Nanobody edits against a MerR family regulator

The surface covered here belongs to a MerR family transcriptional regulator from Actinomycetes. It consists mainly of a loop near the N-terminus and a short stretch of strand and loop farther along, both mixing acidic and nonpolar side chains. All structures and binding outcomes below come from computation, not experiment.

Target: MTVLPFDLHHDLITVAQAAELAGVTDDVIRQWKRRGHLEPAGTDDDGRPMFTGIAVLRAEAKTRKGARRYPTPAPTERDHLTNSA

Starting nanobody: QVQLVESGGGLVQPGGSLRLSCVASGFTSSIYATNWFRQAPGKEREFVAGVDLSSGTRYYADSVKGRFTVSRDDAKNTVYLQMNSLKPEDTGVYYCKRFDESRQVFLWGQGTQVTVSS

Backbone model:
């Protein structure tokens, strides 16, 4: 498995990088931010939001339950057991 | 062989300025981000500011935006952190971090101490 070129817990990534990481579109990332599922950790010079990879993955896990893209374990089990570093 | 070295830290009064340098050596590719972090005693390292060397995009934590500026001099393999309007809460050891593609690990510098105190 290739190490990602950014540290999921510490580095900030753009909307485009977040979309690639989560397997969604840029618009979905923006939607997660608007709805409060994804909080930015900083901003670029143009005011664009920047995120940590772990926040992006947590938002993806939260919305995946509604989308049922993978078999879901019992409600008391954590999705991050399959998706966390 | 591959290393990052921070310099430029020191003791300054509130409202003062410092410029930190992060000198990279031994890297053959400069397309990965260079990020600045800081760590106060008893706290975890926190992101401060960074630059994506491939795109030139610069980005900042909310607590420093407007006061700190990242810049670069590619000829010297150096990324700078210009810190203005310094506050006591900016006190800490400042580290730069970059992905080392050859070893597939993140590399941290040794850190440079910044102390803002009246």
């Amino acid at each position: 498995m290739t190490v990602l070129p950014f540290d999921l817990h510490h580095d900030l990534i753009t909307v485009a990088q977040a979309a690639e990481l989560a397997g969604v579109t840029d618009d979905v990332i923006r939607q997660w931010k608007r709805r409060g599922h994804l909080e930015p950790a900083g901003t670029d010079d143009d005011g664009r939001p920047m995120f940590t990879g772990i926040a992006v993955l947590r938002a993806e896990a939260k919305t995946r339950k509604g989308a049922r893209r993978y078999p879901t374990p019992a409600p008391t089990e954590r999705d991050h057991l399959t998706n966390s570093a | 062989q591959v290393q990052l070295v921070e310099s430029g830290g020191g003791l300054v009064q509130p409202g003062g300025s410092l410029r930190l340098s992060c000198v990279a050596s031994g890297f053959t590719s400069s397309i990965y981000a260079t990020n600045w972090f800081r760590q106060a005693p008893g706290k975890e390292r926190e992101f401060v500011a960074g630059v994506d060397l491939s795109s030139g995009t610069r980005y900042y934590a909310d607590s420093v935006k407007g006061r700190f500026t990242v810049s670069r001099d590619d000829a010297k393999n150096t990324v700078y952190l210009q810190m203005n309007s310094l506050k006591p809460e900016d006190t800490g050891v400042y580290y730069c971090k970059r992905f080392d593609e050859s070893r597939q690990v993140f590399l941290w510098g040794q850190g440079t101490q910044v102390t803002v105190s009246s």

Numbering runs sequentially along each chain, not by an antibody scheme. Edited residues always belong to the binder. Each variant is made from, and compared with, the best so far, called the working design.

Problem. Y32 in CDR1 rests on target P5, and F106 in CDR3 lies against target P5, F6 and D7. Give a verdict on Y32V with F106L: is predicted binding tighter, looser or the same?

Solution. Much looser. The variant has no reliable docked structure. Removing two aromatic rings probably leaves the target's N-terminal loop poorly supported, though their effects cannot be separated.

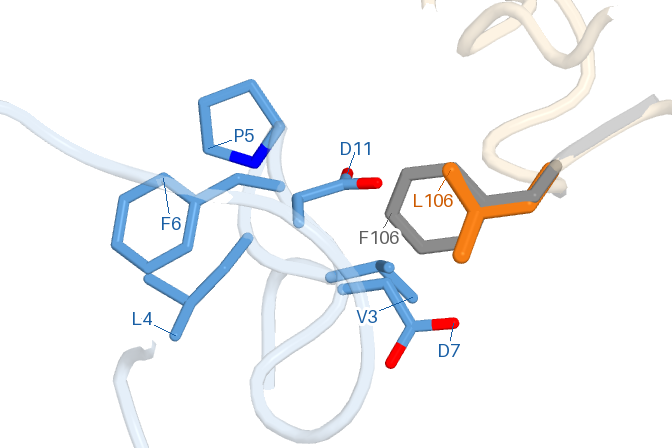
F106L, overlaid on the earlier pose near target P5, F6 and D7, with the old side chain gray, the new one orange and target residues blue. Each close-up shows one of several predicted models, with close polar atoms joined by dashes; the text counts only contacts that most of the models share.

Problem. N35 in CDR1 hydrogen-bonds to target D11. Is the N35Q variant predicted to outperform the working design?

Solution. No, it underperforms badly, and no trustworthy pose emerges. Glutamine keeps the amide but adds a carbon, so this site probably has little tolerance for extra length.

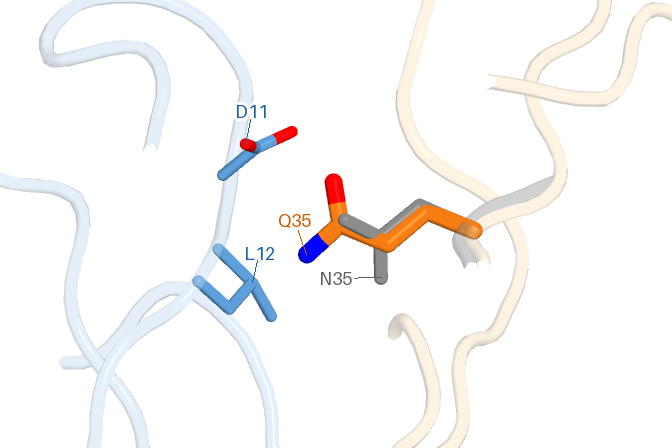
N35Q, overlaid on the earlier pose beside target D11 and L12.

Problem. Y59 in CDR2 packs against target L12, D44 and M50, while F106 covers target P5 to D7. Is Y59D with F106W a predicted improvement?

Solution. No, a large step backward, with the placement left uncertain. Aspartate trades a ring for a negative charge near target D44, and tryptophan may crowd the loop. Either could be responsible.

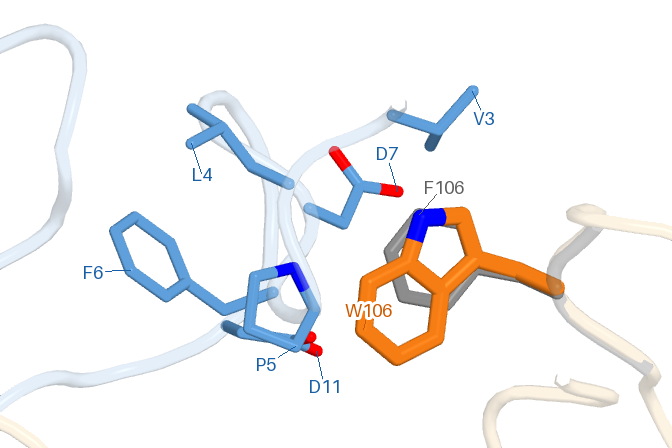
F106W, overlaid on the earlier pose near target P5, F6 and D7.

Problem. In CDR3, F99 leans on target P5, and Q104 has no consistent contact. Predicted gain, loss or no change from F99P with Q104S?

Solution. A large loss. P99 only grazes target P5, and S104 stays unengaged. Proline removes a ring and restricts the backbone, which may reshape CDR3, but it is not tested alone.

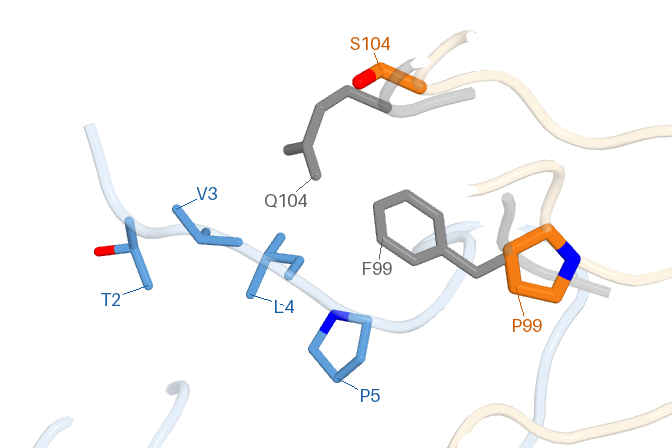
F99P and Q104S, with target T2, V3, L4 and P5.

Problem. D52 in CDR2 just brushes Q17, on a target helix. Does D52Q make modelled binding tighter, looser or the same?

Solution. Tighter. Q52 hydrogen-bonds to target Q17, although binder T57 loses its packing on target D44. The longer, neutral amide probably reaches its partner better while removing a negative charge facing an acidic surface. D52Q joins the working design.

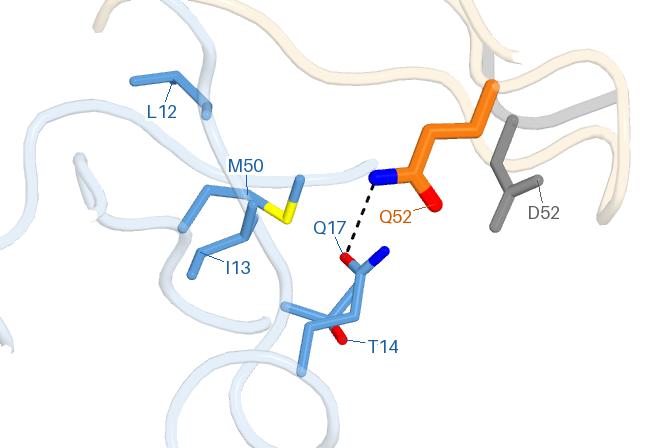
D52Q, with target L12, I13, T14, Q17 and M50.

Problem. R58 in CDR2 holds target D45 through packing, a salt bridge and a backbone-to-backbone hydrogen bond. F99 now has no lasting contact. Should R58K with F99M outperform the working design in the predictions?

Solution. No, it falls far short. K58 keeps only the backbone bond, and M99 skims target P5, while binder K97 gains packing on target D7. Lysine may be a poor substitute for arginine's flat, forked tip despite its charge, though F99M could contribute.

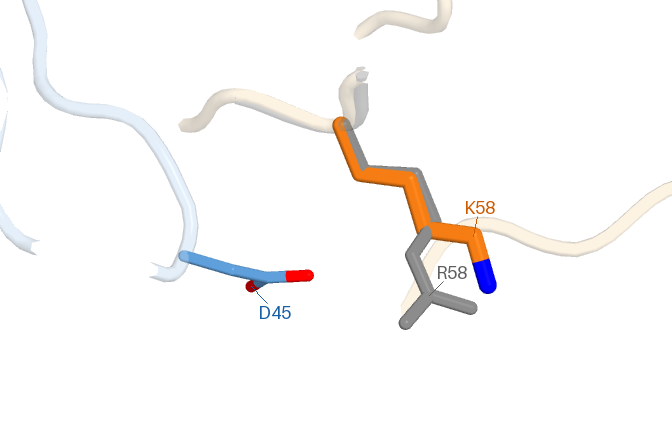
R58K beside target D45, with the earlier binder overlaid on the new pose.

Problem. In CDR1, S29 makes no regular contact, and Y32 rests on target P5. Is S29G with Y32F predicted to be an improvement?

Solution. Yes, an improvement. The binder shifts, and F32 packs against target P5, F6 and Q17, while G29 remains unengaged. Losing the hydroxyl may let the ring settle closer, and glycine may help the loop adjust. Both edits are carried forward.

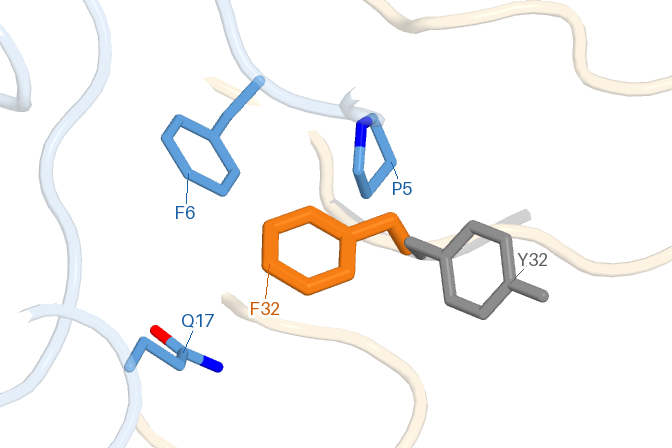
Y32F near target P5, F6 and Q17, with the earlier binder overlaid on the new pose.

Problem. F32 now touches target P5, F6 and Q17. Computed gain, loss or no change from F32Y alone?

Solution. A loss. Y32 still packs on target P5 and F6, but meets Q17 with a hydrogen bond instead. That bond may not repay the cost of stripping water from the hydroxyl. With G29 held constant, phenylalanine is the preferred ring.

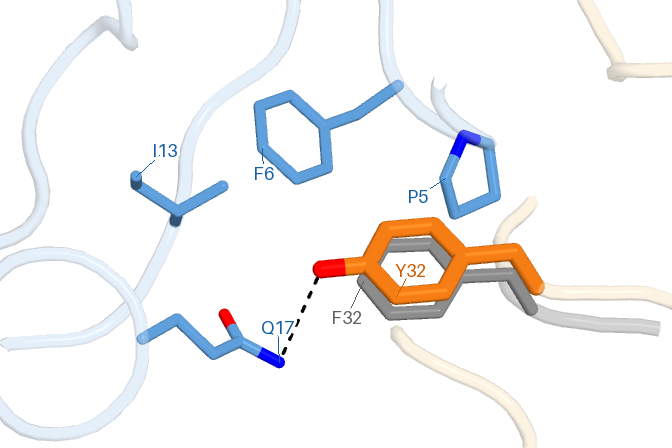
F32Y, with target P5, F6, I13 and Q17.

Problem. F32 sits against target P5, F6 and Q17, and Y59 against target L12, D44 and M50. What is the predicted verdict on F32A with Y59F: tighter, looser or the same?

Solution. Much looser. A32 loses hold of the target, whereas F59 keeps all three partners. This points toward the missing ring at 32, without clearing Y59F.

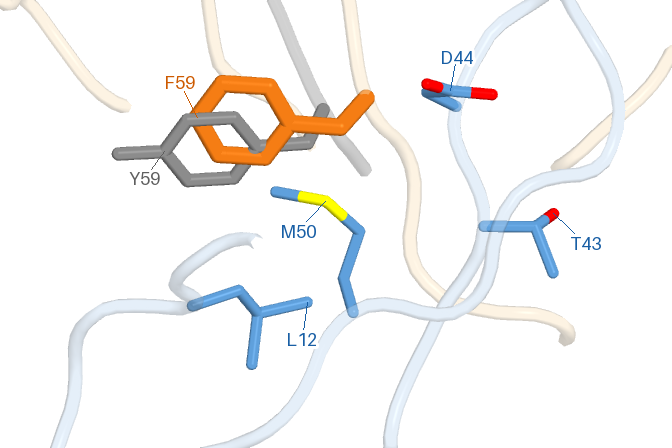
Y59F, with target L12, T43, D44 and M50.

Problem. R58 packs on target D45, forms a salt bridge with it and bonds to its backbone. Is R58N expected to outperform the working design?

Solution. No, it underperforms. N58 keeps the backbone bond and adds another hydrogen bond to D45, but the packing and salt bridge disappear. A short neutral amide seems only a partial replacement for arginine.

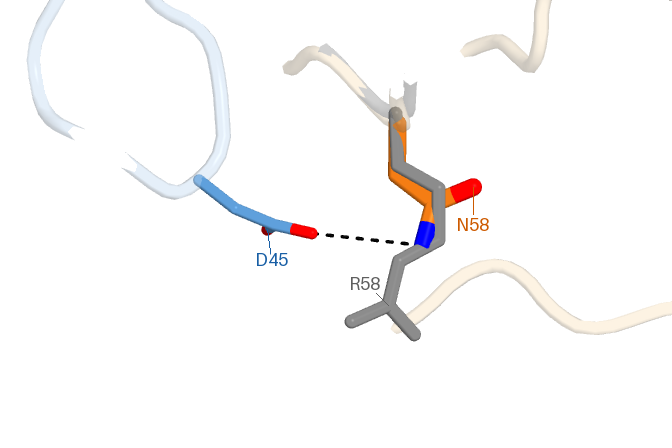
R58N beside target D45.

Problem. F32 contacts target P5, F6 and Q17, while R103 in CDR3 has no stable partner. Do the predictions make F32L with R103S an improvement?

Solution. No, a major step backward. The binder moves, and neither new residue maintains a contact. Leucine may fill the site less well than a flat ring, and losing a positive charge could also matter on this acidic surface.

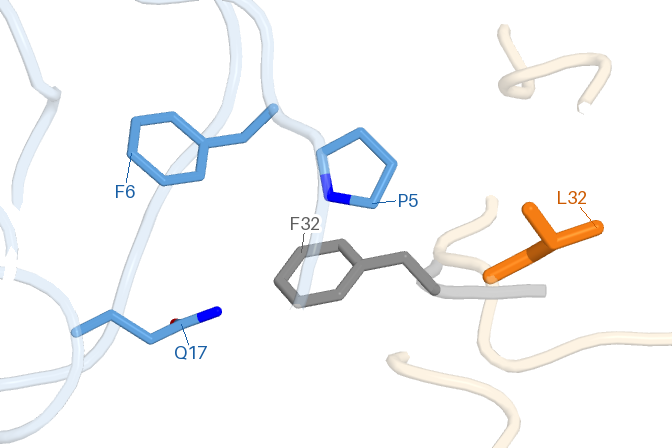
F32L, with target P5, F6 and Q17.

Problem. F32 has the same three partners, and L107 in CDR3 has no persistent contact. Predicted gain, loss or no change from F32L with L107Y?

Solution. A large loss. L32 reaches only target P5, and Y107 finds no partner. Two poor results sharing F32L suggest that being nonpolar is not enough at 32, though both include a second edit.

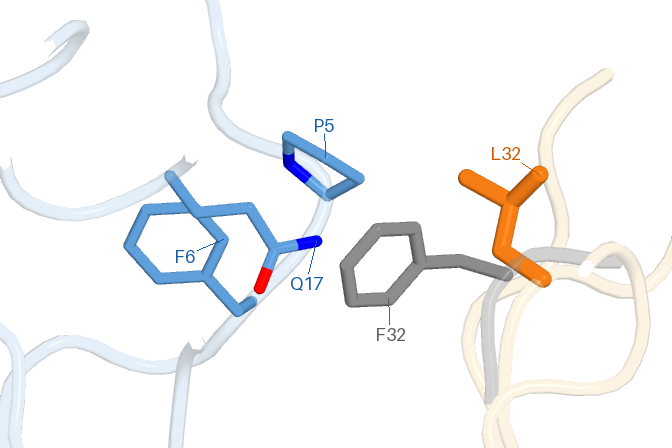
F32L in the variant with L107Y, near target P5, F6 and Q17.

Problem. Q104 lightly touches target V3 and P75, and F106 lies against target P5, F6 and D7. With Q104E and F106H, is computed binding tighter, looser or the same?

Solution. Tighter. The pose shifts, E104 packs on target V3, and H106 both packs on and hydrogen-bonds to target D7. Binder F32 leaves target P5 and gains D11 and I13. Binder N35 gains a bond to the backbone of target H10, while binder K97 loses its salt bridge to target D11. Histidine plausibly suits D7 by combining a ring with a hydrogen-bond donor, but the credit cannot be divided. Both edits enter the working design.

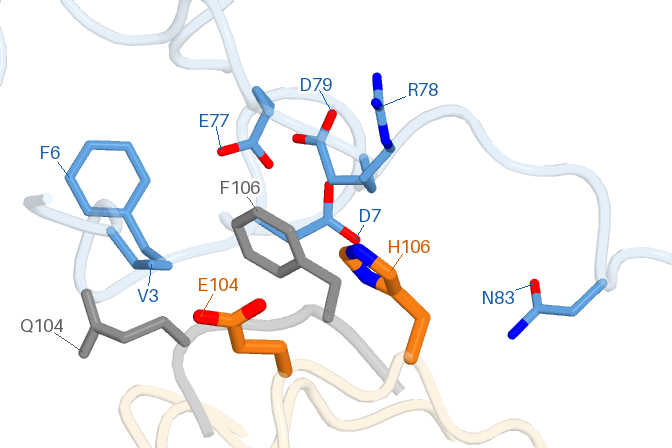
F106H and Q104E, with target residues including V3, F6, D7 and R78.

Problem. A33 in CDR1 grazes target D11, and Y59 packs on target L12, D44 and M50. Is A33G with Y59L predicted to outperform the working design?

Solution. No, it does far worse and yields no dependable pose. Glycine may loosen CDR1, and leucine may not span the patch that the ring covers.

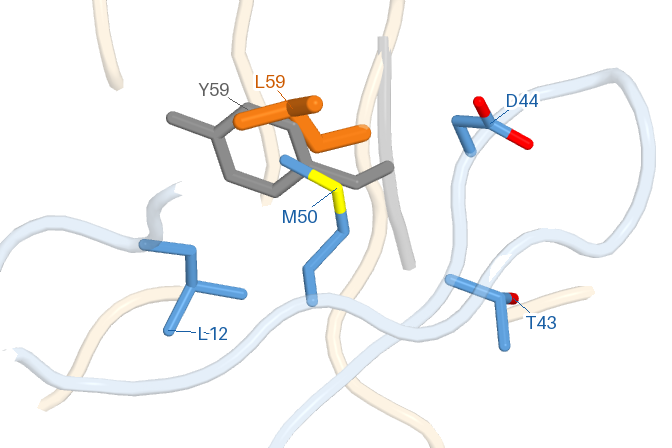
Y59L, with target L12, T43, D44 and M50.

Problem. A33 is at the edge of contact with target D11, and H106 packs on and hydrogen-bonds to target D7. Is A33L with H106F a modelled improvement?

Solution. No, a large step backward, without a convincing docked structure. Phenylalanine cannot make histidine's hydrogen bond, but earlier working designs accommodate it, so crowding by L33 is a reasonable suspect.

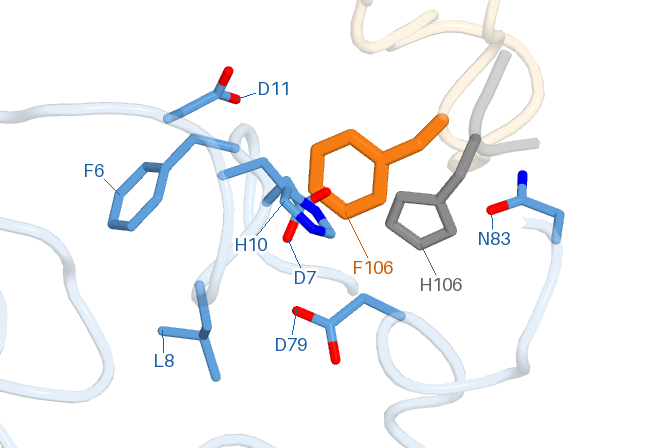
H106F, overlaid on the earlier pose near target F6, D7, H10 and D11.

Problem. R58 still grips target D45 through both backbone and side chain. Predicted gain, loss or no change from R58Y?

Solution. A large loss. The binder shifts and Y58 holds no contact. Binder F32 also loses target D11 and I13, and binder N35 loses its bond to the backbone of target H10. Arginine's grip on D45 therefore seems to help position the whole interface.

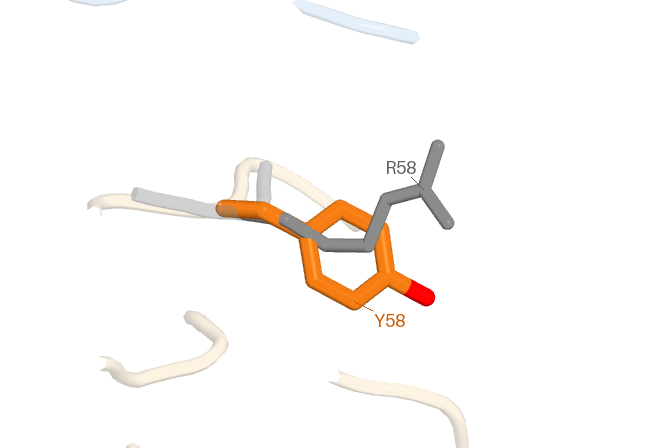
R58Y, with the earlier binder overlaid on the new pose and no target residues drawn.

Problem. F32 now packs on target F6, D11, I13 and Q17. In this setting, does F32Y make predicted binding tighter, looser or the same?

Solution. Looser. Y32 keeps its packing on the first three and hydrogen-bonds to target Q17 and the backbone of L12. However, binder N35 loses its bond to the backbone of target H10, and binder T57 comes off target M50. Accommodating the hydroxyl may cost more than its bonds return.

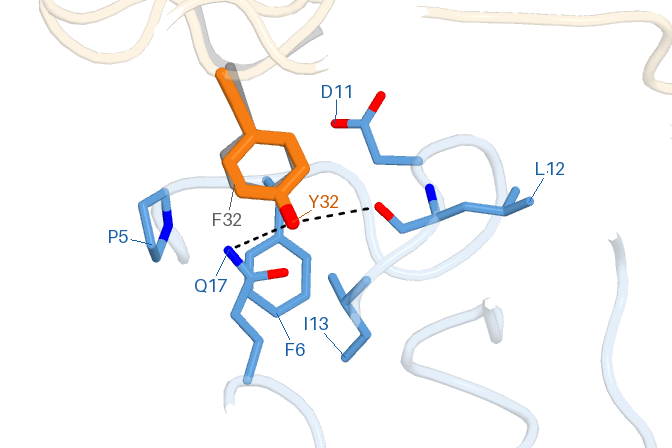
F32Y, with target F6, D11, L12, I13 and Q17.

Problem. F32 contacts target F6, D11, I13 and Q17, and H106 bonds to target D7. Is F32P with H106L expected to outperform the working design?

Solution. No, it underperforms by a wide margin. P32 reaches only target P5 and F6. L106 packs on target D7 and H10 without a hydrogen bond, while binder K97 regains its salt bridge to target D11. The lost aromatic packing and the lost donor may both contribute.

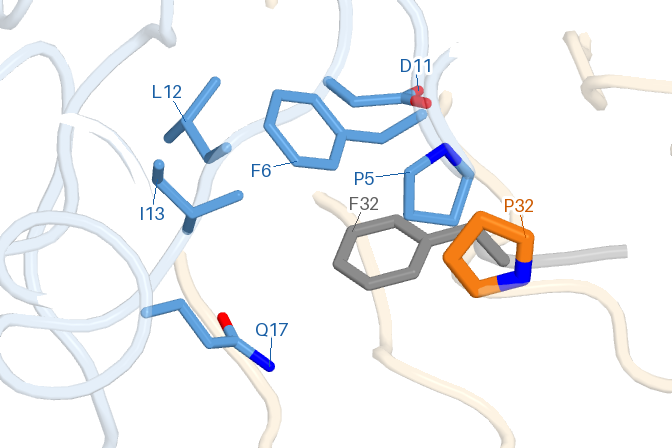
F32P, with target P5, F6, D11, I13 and Q17.

The best design overall carries S29G, Y32F, D52Q, Q104E and F106H. It is predicted to bind far better than the starting nanobody, and its interface is modelled with confidence.

Final nanobody: QVQLVESGGGLVQPGGSLRLSCVASGFTGSIFATNWFRQAPGKEREFVAGVQLSSGTRYYADSVKGRFTVSRDDAKNTVYLQMNSLKPEDTGVYYCKRFDESREVHLWGQGTQVTVSS

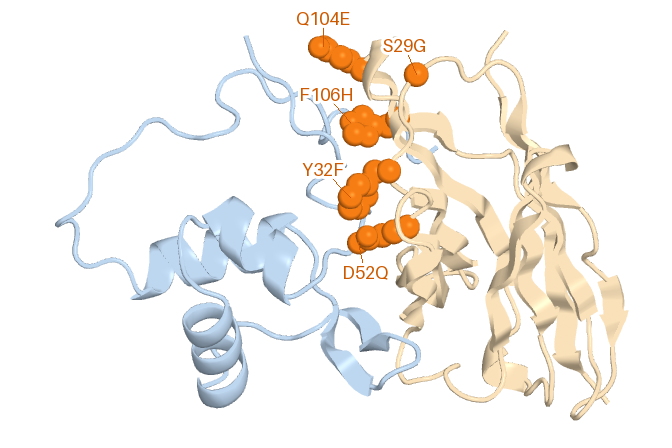
The final complex, with the target pale blue, the binder pale orange and side chains that differ from the start as orange spheres.

The predictions favor phenylalanine at binder position 32, against target F6, D11, I13 and Q17, and arginine at 58, against target D45. They favor amides of particular lengths: asparagine at 35 for target H10 and D11, and glutamine at 52 for target Q17 and the backbone of L12. With less certainty, because the edits come in pairs, they favor tyrosine at 59 over target L12, D44 and M50, phenylalanine at 99 along target P5 to D7, and histidine at 106 facing target D7. Unedited binder residues complete the interface, including K97 at target D7, F37 and W108 at H10, F47 at L12, and Y60 and K65 at T43 and D44.

The predictions disfavor lengthening N35, replacing R58, and giving position 32 a hydroxyl or, in paired edits, a smaller side chain. An added hydrogen bond is not enough when it comes at the expense of packing or a salt bridge.